The surface this antibody covers is a patchwork of loops and short stretches of strand. Glycine-rich loops offer exposed backbone, tyrosines and other hydrophobic side chains offer places to pack, and charged residues lie among them. It belongs to an L,D-TPase catalytic domain-containing protein from Cutibacterium.

Target sequence: MKGAKVACASKADRKLRYMENGKVIAEFDARFGAPGTQTRNGVFKVYMKHQNHYSTIYHVTMPYAMFFDGGEAIHYSADFARYGWAHGSGGCINVRDMNAARWLWNKIPVGTKVVVY

Starting antibody Fv: VH: QVQLVESGGGVVRPGRSLRLSCAASGFNFSIYTMNWVRQAPGKGLEWVAYITPLGNGQYYRDSVKGRFTISRDDSKNTLYLQMNSLRTEDTAVYYCARLLWDGFSGGDDDNLFAVWGLGTTVTVSS VL: DIVMTQSPLSLSVTPGEPASISCRSSQSLLVLYGANLLDWYLQKPGHSPQLLIYLASNRASGVPDRFSGSGSGTEYTLKISRVEAEDVGVYYCMQFLQRLYTFGQGTKLEIK

Predicted complex (target, then binder):
């Protein structure tokens, strides 16, 4: 039944939605890349997961990272938790609730589809 | 020891096709974005294309879109570039490269951010 | 596309003297957390490129401390405090903003 899991990231809605069998199971506030580092639209798959990742590019900790497009991941961001949508990310999809990020990280295996639109 | 080895270059006439291969060893190939970069004789470096892990994101410079196809076979640790409808301006040394901008934190060694092969020469002449 | 412009395109230096290479981008490479998405590469004669400086100012592993990078936004500089014979080659800056990577034209360094 694993092929029914999808993470859908809507830039217009500023939401990340976890779906099973076409049904929305959970919805989270999401922040995307700022101008110049925009999160790419497309269909991707999670190729790697790190419970506590340190980005050498941005010098920040990325808790519960789920990588889907090169160096781009869905992860908890303390910056997003603190500042909201005051500015964008470096291209990653940020979640601002640590418990939400942990929940999602535990739900989705490597290979899970990520749709960004 | 991290290594990238290109092959498949040669001399061809305009309009023909070539397929380049890049054999990777010494790292977990399947989790890295991989690139082709070329260098025309006496000229500078020019990025050509890259492909994301799992092979579902392929991106090209405008001058090769529709003619070149990047692909990967993770079971063989091999990167490919299918070059169709070759033009004289495609003449270059083609490098396989793992460039900076990956999904890993800097672990033990900064040198793991960028690895280049030795290159394979493609000559397109009439 | 982001255009990267290097200056000078050729540089002839007496051993032991300093060298400085400039790289200008057509738009800012400065992003979140003060990161500048610019790298410097050296291509020695007959070799493939090697990373020297990443994120504008960080030396890659094994790169001598006579190499330094600086700059932000649209202006970047690579400096060699004391040029040695092994430093000959072509130096390239590369931007990786928007994931359509572009290189500068290259700066050829020669020993006088």
């Amino acid at each position: 039944m694993k092929g029914a899991k999808v993470a859908c990231a809507s830039k217009a809605d500023r939401k990340l939605r976890y779906m099973e069998n076409g049904k929305v199971i959970a919805e989270f506030d999401a922040r995307f890349g700022a101008p110049g580092t925009q999160t790419r639209n497309g269909v991707f798959k999670v190729y790697m997961k790190h419970q506590n990742h340190y980005s050498t590019i941005y010098h920040v900790t990325m808790p519960y990272a789920m990588f889907f497009d090169g160096g781009e991941a869905i992860h908890y961001s303390a910056d997003f938790a603190r500042y909201g949508w005051a500015h964008g990310s470096g291209g990653c999809i940020n979640v601002r609730d640590m418990n939400a990020a942990r929940w999602l990280w535990n739900k989705i295996p490597v290979g899970t589809k990520v749709v960004v639109y | 020891q991290v290594q990238l080895v290109e092959s498949g270059g040669g001399v061809v006439r305009p309009g023909r096709s070539l397929r380049l291969s890049c054999a990777a060893s010494g790292f977990n190939f399947s989790i890295y974005t991989m690139n082709w970069v070329r260098q025309a004789p006496g000229k500078g470096l020019e990025w050509v294309a890259y492909i994301t892990p799992l092979g579902n994101g392929q991106y090209y410079r405008d001058s090769v879109k529709g003619r070149f196809t990047i692909s990967r076979d993770d079971s063989k640790n091999t990167l490919y570039l299918q070059m169709n409808s070759l033009r004289t301006e495609d003449t270059a040394v083609y490098y396989c490269a793992r460039l900076l901008w990956d999904g890993f934190s800097g672990g033990d060694d900064d040198n793991l951010f960028a690895v280049w092969g030795l290159g394979t020469t493609v000559t397109v002449s009439s | 596309d982001i255009v990267m412009t290097q200056s000078p395109l050729s540089l002839s230096v007496t051993p032991g003297e300093p060298a400085s290479i400039s790289c200008r981008s057509s738009q800012s490479l400065l992003v979140l957390y003060g990161a500048n998405l610019l790298d410097w590469y050296l291509q020695k004669p007959g070799h493939s490129p090697q990373l020297l400086i990443y994120l504008a100012s960080n030396r890659a592993s094994g790169v001598p401390d006579r190499f330094s990078g600086s700059g932000s936004g649209t202006e970047y500089t690579l400096k060699i405090s004391r040029v040695e014979a092994e430093d000959v080659g072509v130096y390239y800056c590369m931007q990786f903003l928007q994931r359509l990577y572009t290189f500068g034209q290259g700066t050829k360094l020669e020993i006088k």

Every structure and binding outcome here is a computational prediction, and none comes from an assay. Binder residues are marked VH or VL and numbered sequentially along each chain, not by an antibody scheme. Each variant is built from, and compared with, the best design so far, called the reference.

Claim: the VL V31->D variant and the starting design bind the target about equally. True or false?

Prediction: False; the variant is computed to bind far worse. VL V31, in CDR-L1, rests against target T37 and Y58, and with aspartate there, no reliable bound arrangement emerges. A likely reason is that a carboxylate must shed water to sit where valine does, with no positive partner to repay it. The starting design stays the reference.

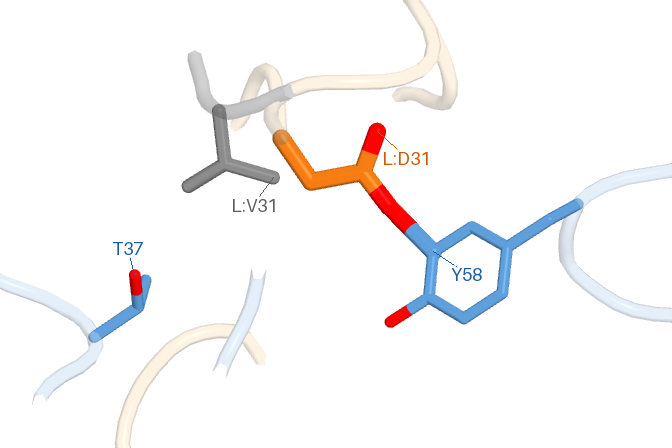
VL V31->D beside target T37 and Y58, with the old side chain in gray, the new one in orange and target residues in blue. Here and below, any dashes link polar atoms that lie close in one sampled model; the text follows the consensus of the predictions, so the two can differ.

Claim: the variant with VH N28->D and VL Q98->L is a better binder than the reference. Agree or disagree?

Prediction: Agree, it is expected to bind better. VH position 28, in CDR-H1, has no lasting target contact before or after. In CDR-L3, VL L98 lies against target G36, as the glutamine does. Its neighbor VL R99 gains a hydrogen bond to the backbone of target Q38, while VL V31 loses touch with target Y58. The loop may sit more favorably, but neither mutation can be credited alone. Both enter the new reference.

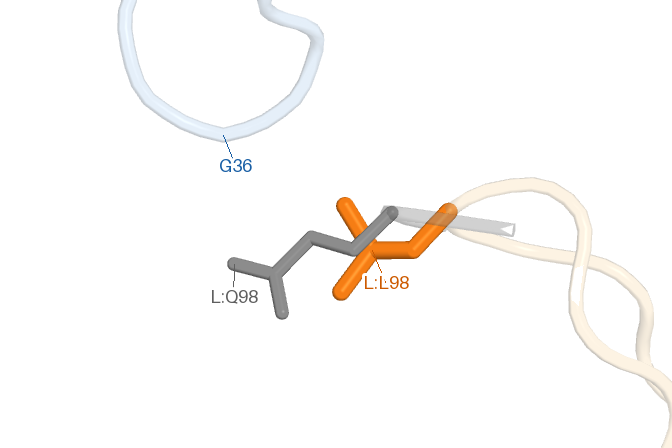
VL Q98->L next to target G36.

True or false: VL Y33->M with VL R99->D would cost the antibody some of its binding.

Prediction: True, much of the modelled binding is lost. In the reference, VL Y33 leans on target Y58, and VL R99 forms a salt bridge with target E72 alongside its bond to target Q38. The variant cannot be placed with confidence. Aspartate would face target E72 with a like charge, and methionine lacks the flat ring, so either could be responsible. Neither is kept.

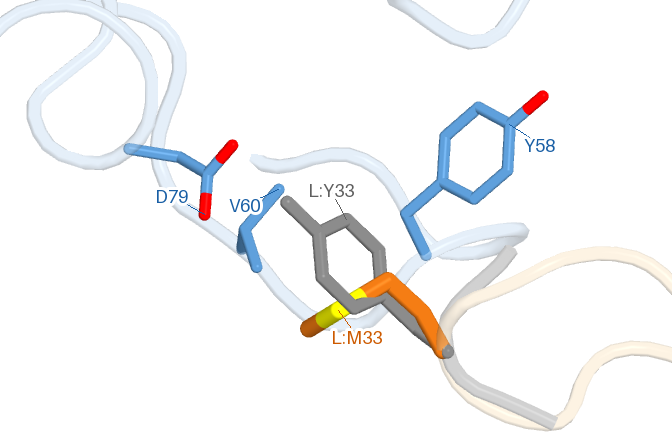
VL Y33->M overlaid on the reference pose, with target Y58, V60 and D79.

Up, down or flat: how does VH W101->M with VL A35->M affect binding?

Prediction: Down, by a large computed margin. VH W101 in CDR-H3 and VL A35 in CDR-L1 both touch target I57 in the reference, and the variant finds no convincing pose. Replacing a broad ring and a tiny methyl group with flexible chains plausibly spoils the fit around that isoleucine. The reference stands.

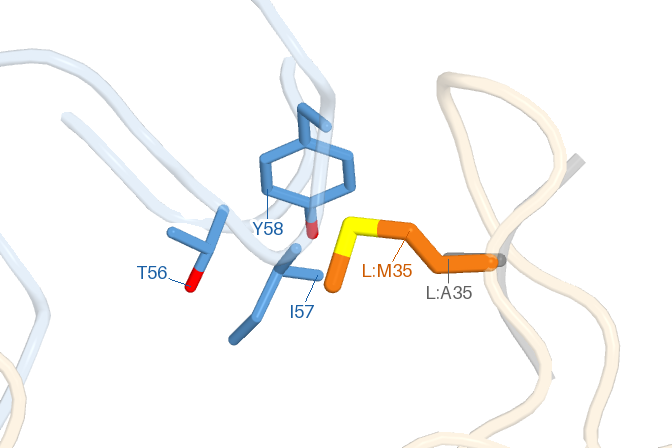
VL A35->M overlaid on the reference pose, near target T56, I57 and Y58.

Claim: the variant with VH L112->N and VL Y33->E binds about as well as the reference. True or false?

Prediction: False; its predicted binding is far worse. VH L112, in CDR-H3, only grazes target T56, while VL Y33 packs against target Y58. The variant has no dependable pose to inspect. Trading an aromatic ring for a charge looks the costlier change, although the pair cannot be separated here. Both are dropped.

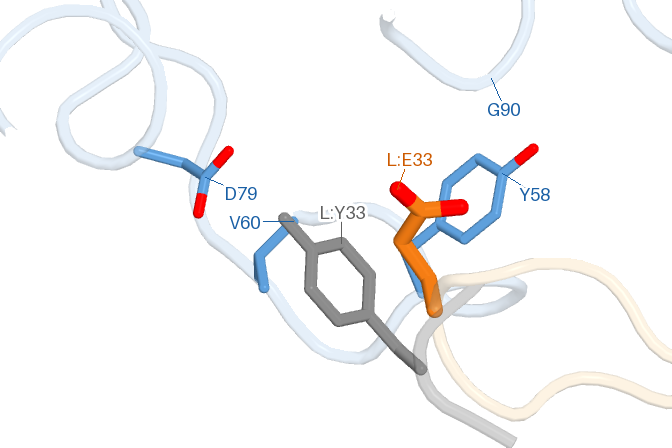
VL Y33->E overlaid on the reference pose, with target Y58, V60, D79 and G90.

Claim: VH Y59->E with VL L32->V makes a better binder. Agree or disagree?

Prediction: Disagree; the variant is modelled to bind far worse. VH Y59, in CDR-H2, both lies against and hydrogen-bonds to target R40. Glutamate might seem a natural partner for arginine, yet it makes no stable contact. In CDR-L1, VL V32 keeps the leucine's contact with target S89 but not with target Y58.

The whole antibody also shifts. VH T33 and T52 now meet target R40, VH Y50 loses its hydrogen bond to that arginine, and VH P53 moves from target Y47 to target F44. The reference is unchanged.

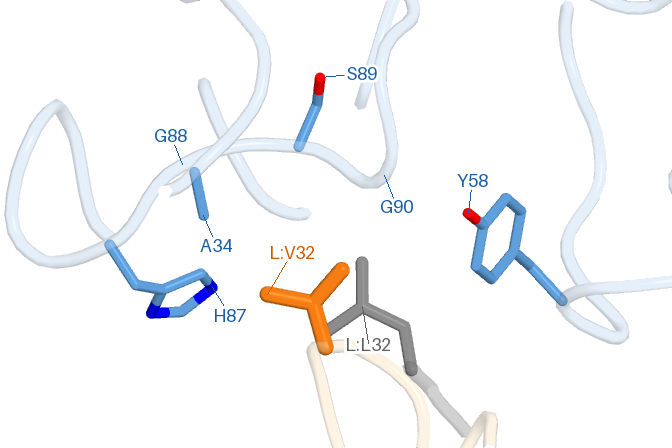
VL L32->V among target A34, Y58, H87 and S89.

True or false: VL L32->V on its own would weaken binding.

Prediction: False; it gains predicted binding and becomes the reference. Valine retains the contacts with target Y58 and S89, and neighboring VL Y33 gains a hydrogen bond to target R31. The shorter side chain may let CDR-L1 settle more snugly. This also points to VH Y59->E as the damaging mutation in the previous variant.

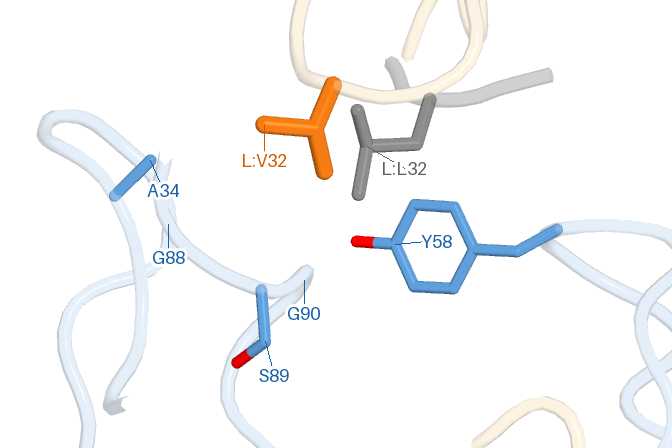
VL L32->V with target A34, Y58, G88, S89 and G90.

Up, down or flat: where does binding go with VH P53->V and VL L98->Y?

Prediction: Down, and the modelled drop is steep. Each position keeps its partner: VH V53 touches target Y47, and VL Y98 touches target G36. However, the backbone hydrogen bond between VL L98 and target G36 disappears. In CDR-H2, VH L54 leaves target Y47, and VH N56 exchanges its contacts with target F44 and K45 for a bond to the backbone of target V43. Proline's rigid ring may hold that loop in shape, though either mutation could contribute. Neither is carried forward.

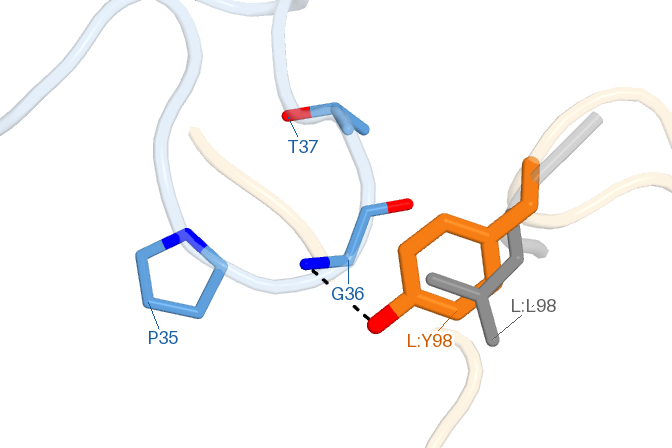
VL L98->Y beside target P35, G36 and T37.

Claim: the variant with VH W101->S and VL Y33->G roughly matches the reference in binding. True or false?

Prediction: False; it is expected to bind far worse. In this reference, VH W101 merely brushes target I57, whereas VL Y33 packs against target Y58 and D79 and hydrogen-bonds to target R31 and D79. No trustworthy complex emerges for the variant. Glycine removes both ring and hydroxyl and may loosen the loop, while the tryptophan could have a structural role of its own. The pair is discarded.

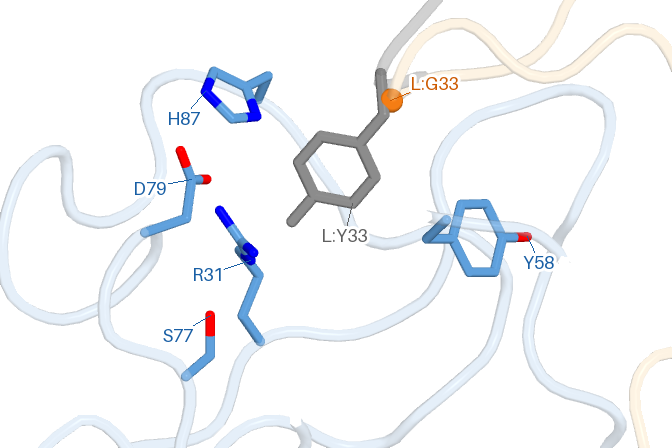
VL Y33->G with target R31, Y58, D79 and H87.

Claim: VL L55->V with VL R99->A improves on the reference. Agree or disagree?

Prediction: Disagree; computed binding is far worse. VL L55, in CDR-L2, sits against target I57. VL R99 pairs with target E72 and hydrogen-bonds to the backbone of target T37 and Q38. The variant's placement is uncertain. Alanine would relieve the like-charge encounter with target R40, but it cannot supply arginine's polar contacts, and valine may fall short of target I57. The reference holds.

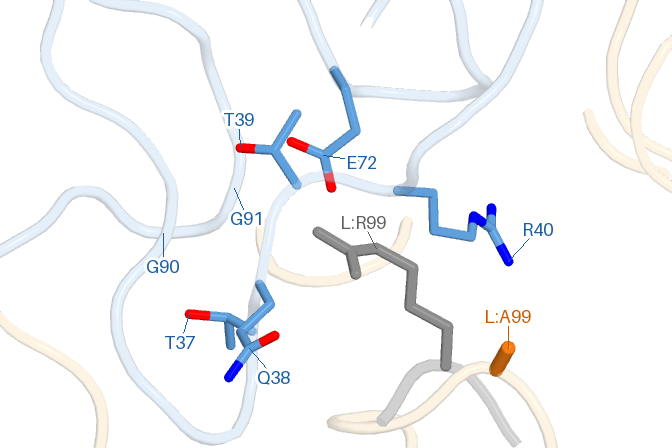
VL R99->A overlaid on the reference pose, with target T37, Q38, R40 and E72.

True or false: VH F104->N with VL L55->I would sacrifice some binding.

Prediction: False; predicted binding is retained at about the same level. VH F104, in CDR-H3, contacts target M48, H50 and H53, while asparagine reaches only target M48. VL I55 preserves the hydrophobic contact with target I57. The histidine contacts seem dispensable, unless one mutation offsets the other. With no clear gain, the reference stays.

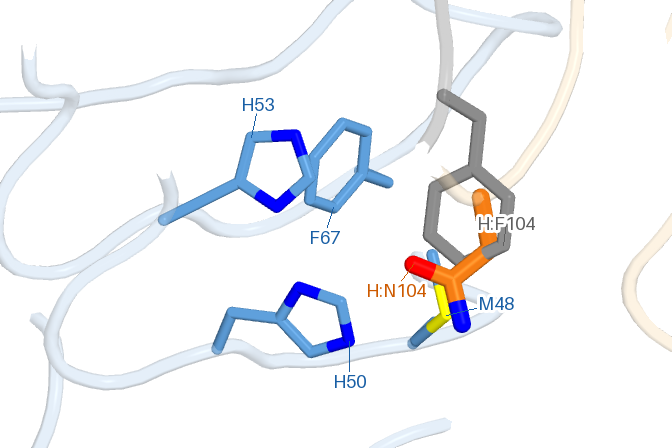
VH F104->N near target M48, H50, H53 and F67.

Up, down or flat: what do VH Y50->N and VL F96->L together do to binding?

Prediction: Down, with a large computed loss. VH Y50, in CDR-H2, hydrogen-bonds to target R40, and the much shorter asparagine makes no lasting contact. VL position 96 has no regular target contact in either form, but further along CDR-L3, VL R99 loses its bonds to the backbone of target T37 and Q38. Lost reach and weaker support for the loop may both matter. Neither mutation stays.

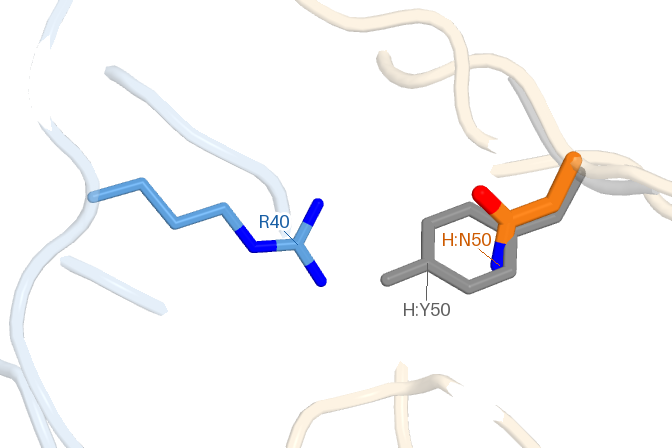
VH Y50->N and target R40.

Claim: the variant with VH M34->L and VL L98->N binds about the same as the reference. True or false?

Prediction: False; it is modelled to bind better. VH position 34, in CDR-H1, makes no consistent target contact either way. VL N98 keeps the leucine's packing and backbone hydrogen bond with target G36. Elsewhere, VL V31 picks up target G36 and VL Y33 picks up target H87, while VH F104 releases target H50 and VL V32 releases target S89. These small exchanges do not clearly explain the gain. Both mutations join the reference.

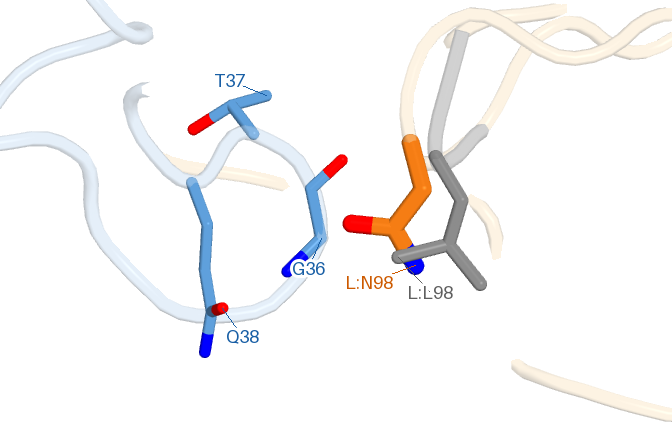
VL L98->N beside target G36, T37 and Q38.

Claim: the VH T52->R variant is a better binder than the reference. Agree or disagree?

Prediction: Disagree; it is predicted to bind far worse. VH T52, in CDR-H2, lightly touches target R40, D69 and G70. Arginine gains a salt bridge with target D69 but brings its positive charge close to target R40. VH Y59 loses its hydrogen bond to target R40, and VH I31 and D102 lose their packing with target M48 and G70, respectively. Repulsion and crowding probably outweigh the new bridge, and the threonine remains.

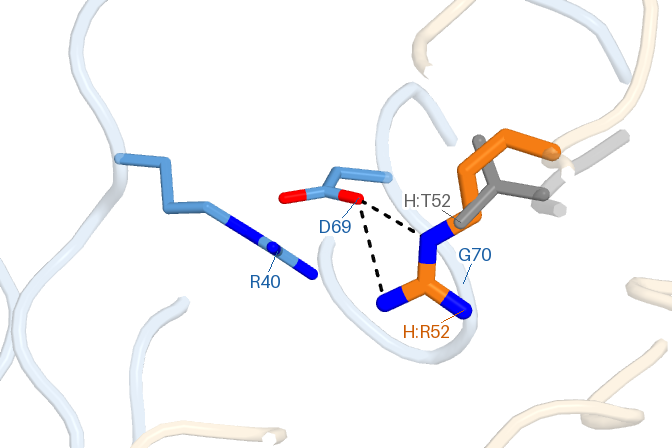
VH T52->R among target R40, D69 and G70.

True or false: VH P53->I would cost the antibody binding.

Prediction: True, and the expected loss is large. Isoleucine keeps the contact with target Y47 and adds target G70. But VH I31 leaves target M48, and VH N56 again trades target F44 and K45 for the backbone of target V43. The same VH N56 rearrangement accompanies valine at VH position 53, which suggests that proline matters for the shape it gives CDR-H2. The proline is kept.

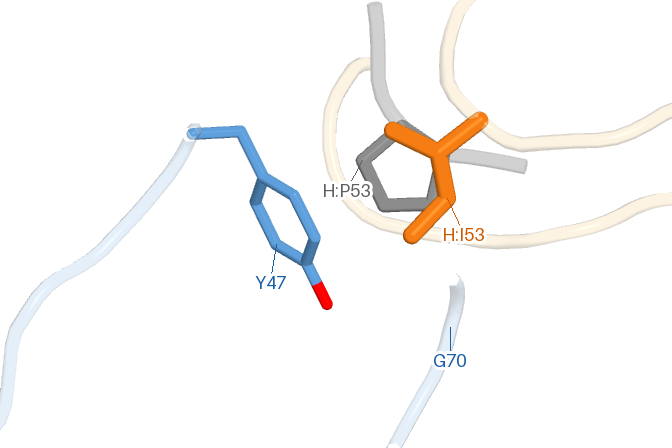
VH P53->I beside target Y47 and G70.

Up, down or flat: how does binding respond to VL Y33->G with VL N98->Q?

Prediction: Down; computed binding falls far below the reference, which remains in place. VL Y33 engages target R31, Y58, D79 and H87, and VL N98 holds target G36. The variant yields no well-defined complex. Losing the tyrosine is the likelier cause, since the starting design accommodates glutamine at VL position 98.

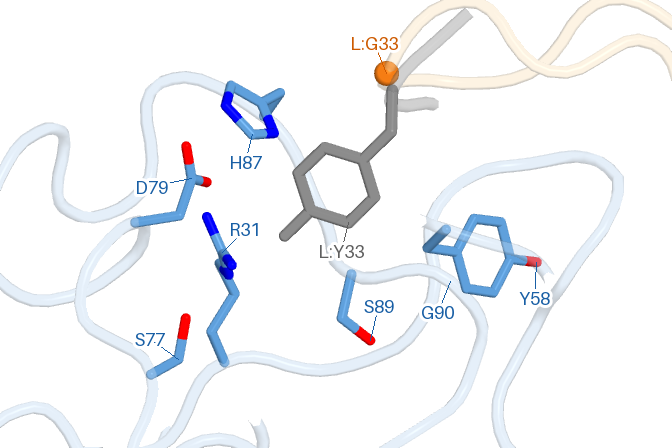
VL Y33->G overlaid on the reference pose, with target R31, Y58, D79 and H87.

The best design overall carries VH N28->D, VH M34->L, VL L32->V and VL Q98->N, the last reached by way of leucine. It is predicted to bind far better than the starting antibody.

Final sequence: VH: QVQLVESGGGVVRPGRSLRLSCAASGFDFSIYTLNWVRQAPGKGLEWVAYITPLGNGQYYRDSVKGRFTISRDDSKNTLYLQMNSLRTEDTAVYYCARLLWDGFSGGDDDNLFAVWGLGTTVTVSS VL: DIVMTQSPLSLSVTPGEPASISCRSSQSLLVVYGANLLDWYLQKPGHSPQLLIYLASNRASGVPDRFSGSGSGTEYTLKISRVEAEDVGVYYCMQFLNRLYTFGQGTKLEIK

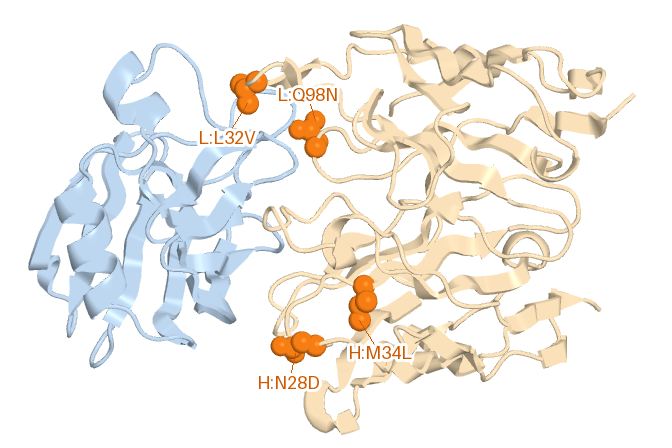
The whole final complex, with the target in pale blue, the binder in pale orange and side chains that differ from the start as orange spheres.

So what does this target want? On VH, the predictions favor tyrosines at positions 50 and 59 to hydrogen-bond with target R40, and a small, neutral threonine at 52. They also favor proline at VH 53, resting on target Y47 and apparently keeping VH N56 against target F44 and K45.

On VL, they favor compact hydrophobic side chains at 31 and 32, alanine at 35, and leucine or isoleucine at 55 against target I57. Tyrosine at VL 33 supplies a ring for target Y58 and hydrogen bonds for target R31 and D79, while arginine at VL 99 pairs with target E72. Every variant lacking either fares far worse, although each also carries another mutation. VL 98 accepts leucine or asparagine, perhaps because its hydrogen bond to target G36 runs through the backbone.

The predictions argue against acidic replacements for VL V31 or the contacting tyrosines VH Y59 and VL Y33, against extra positive charge beside target R40, and against branched side chains in place of VH P53. On this modelled surface, a new contact is a poor trade when it displaces the hydrogen bonds around it.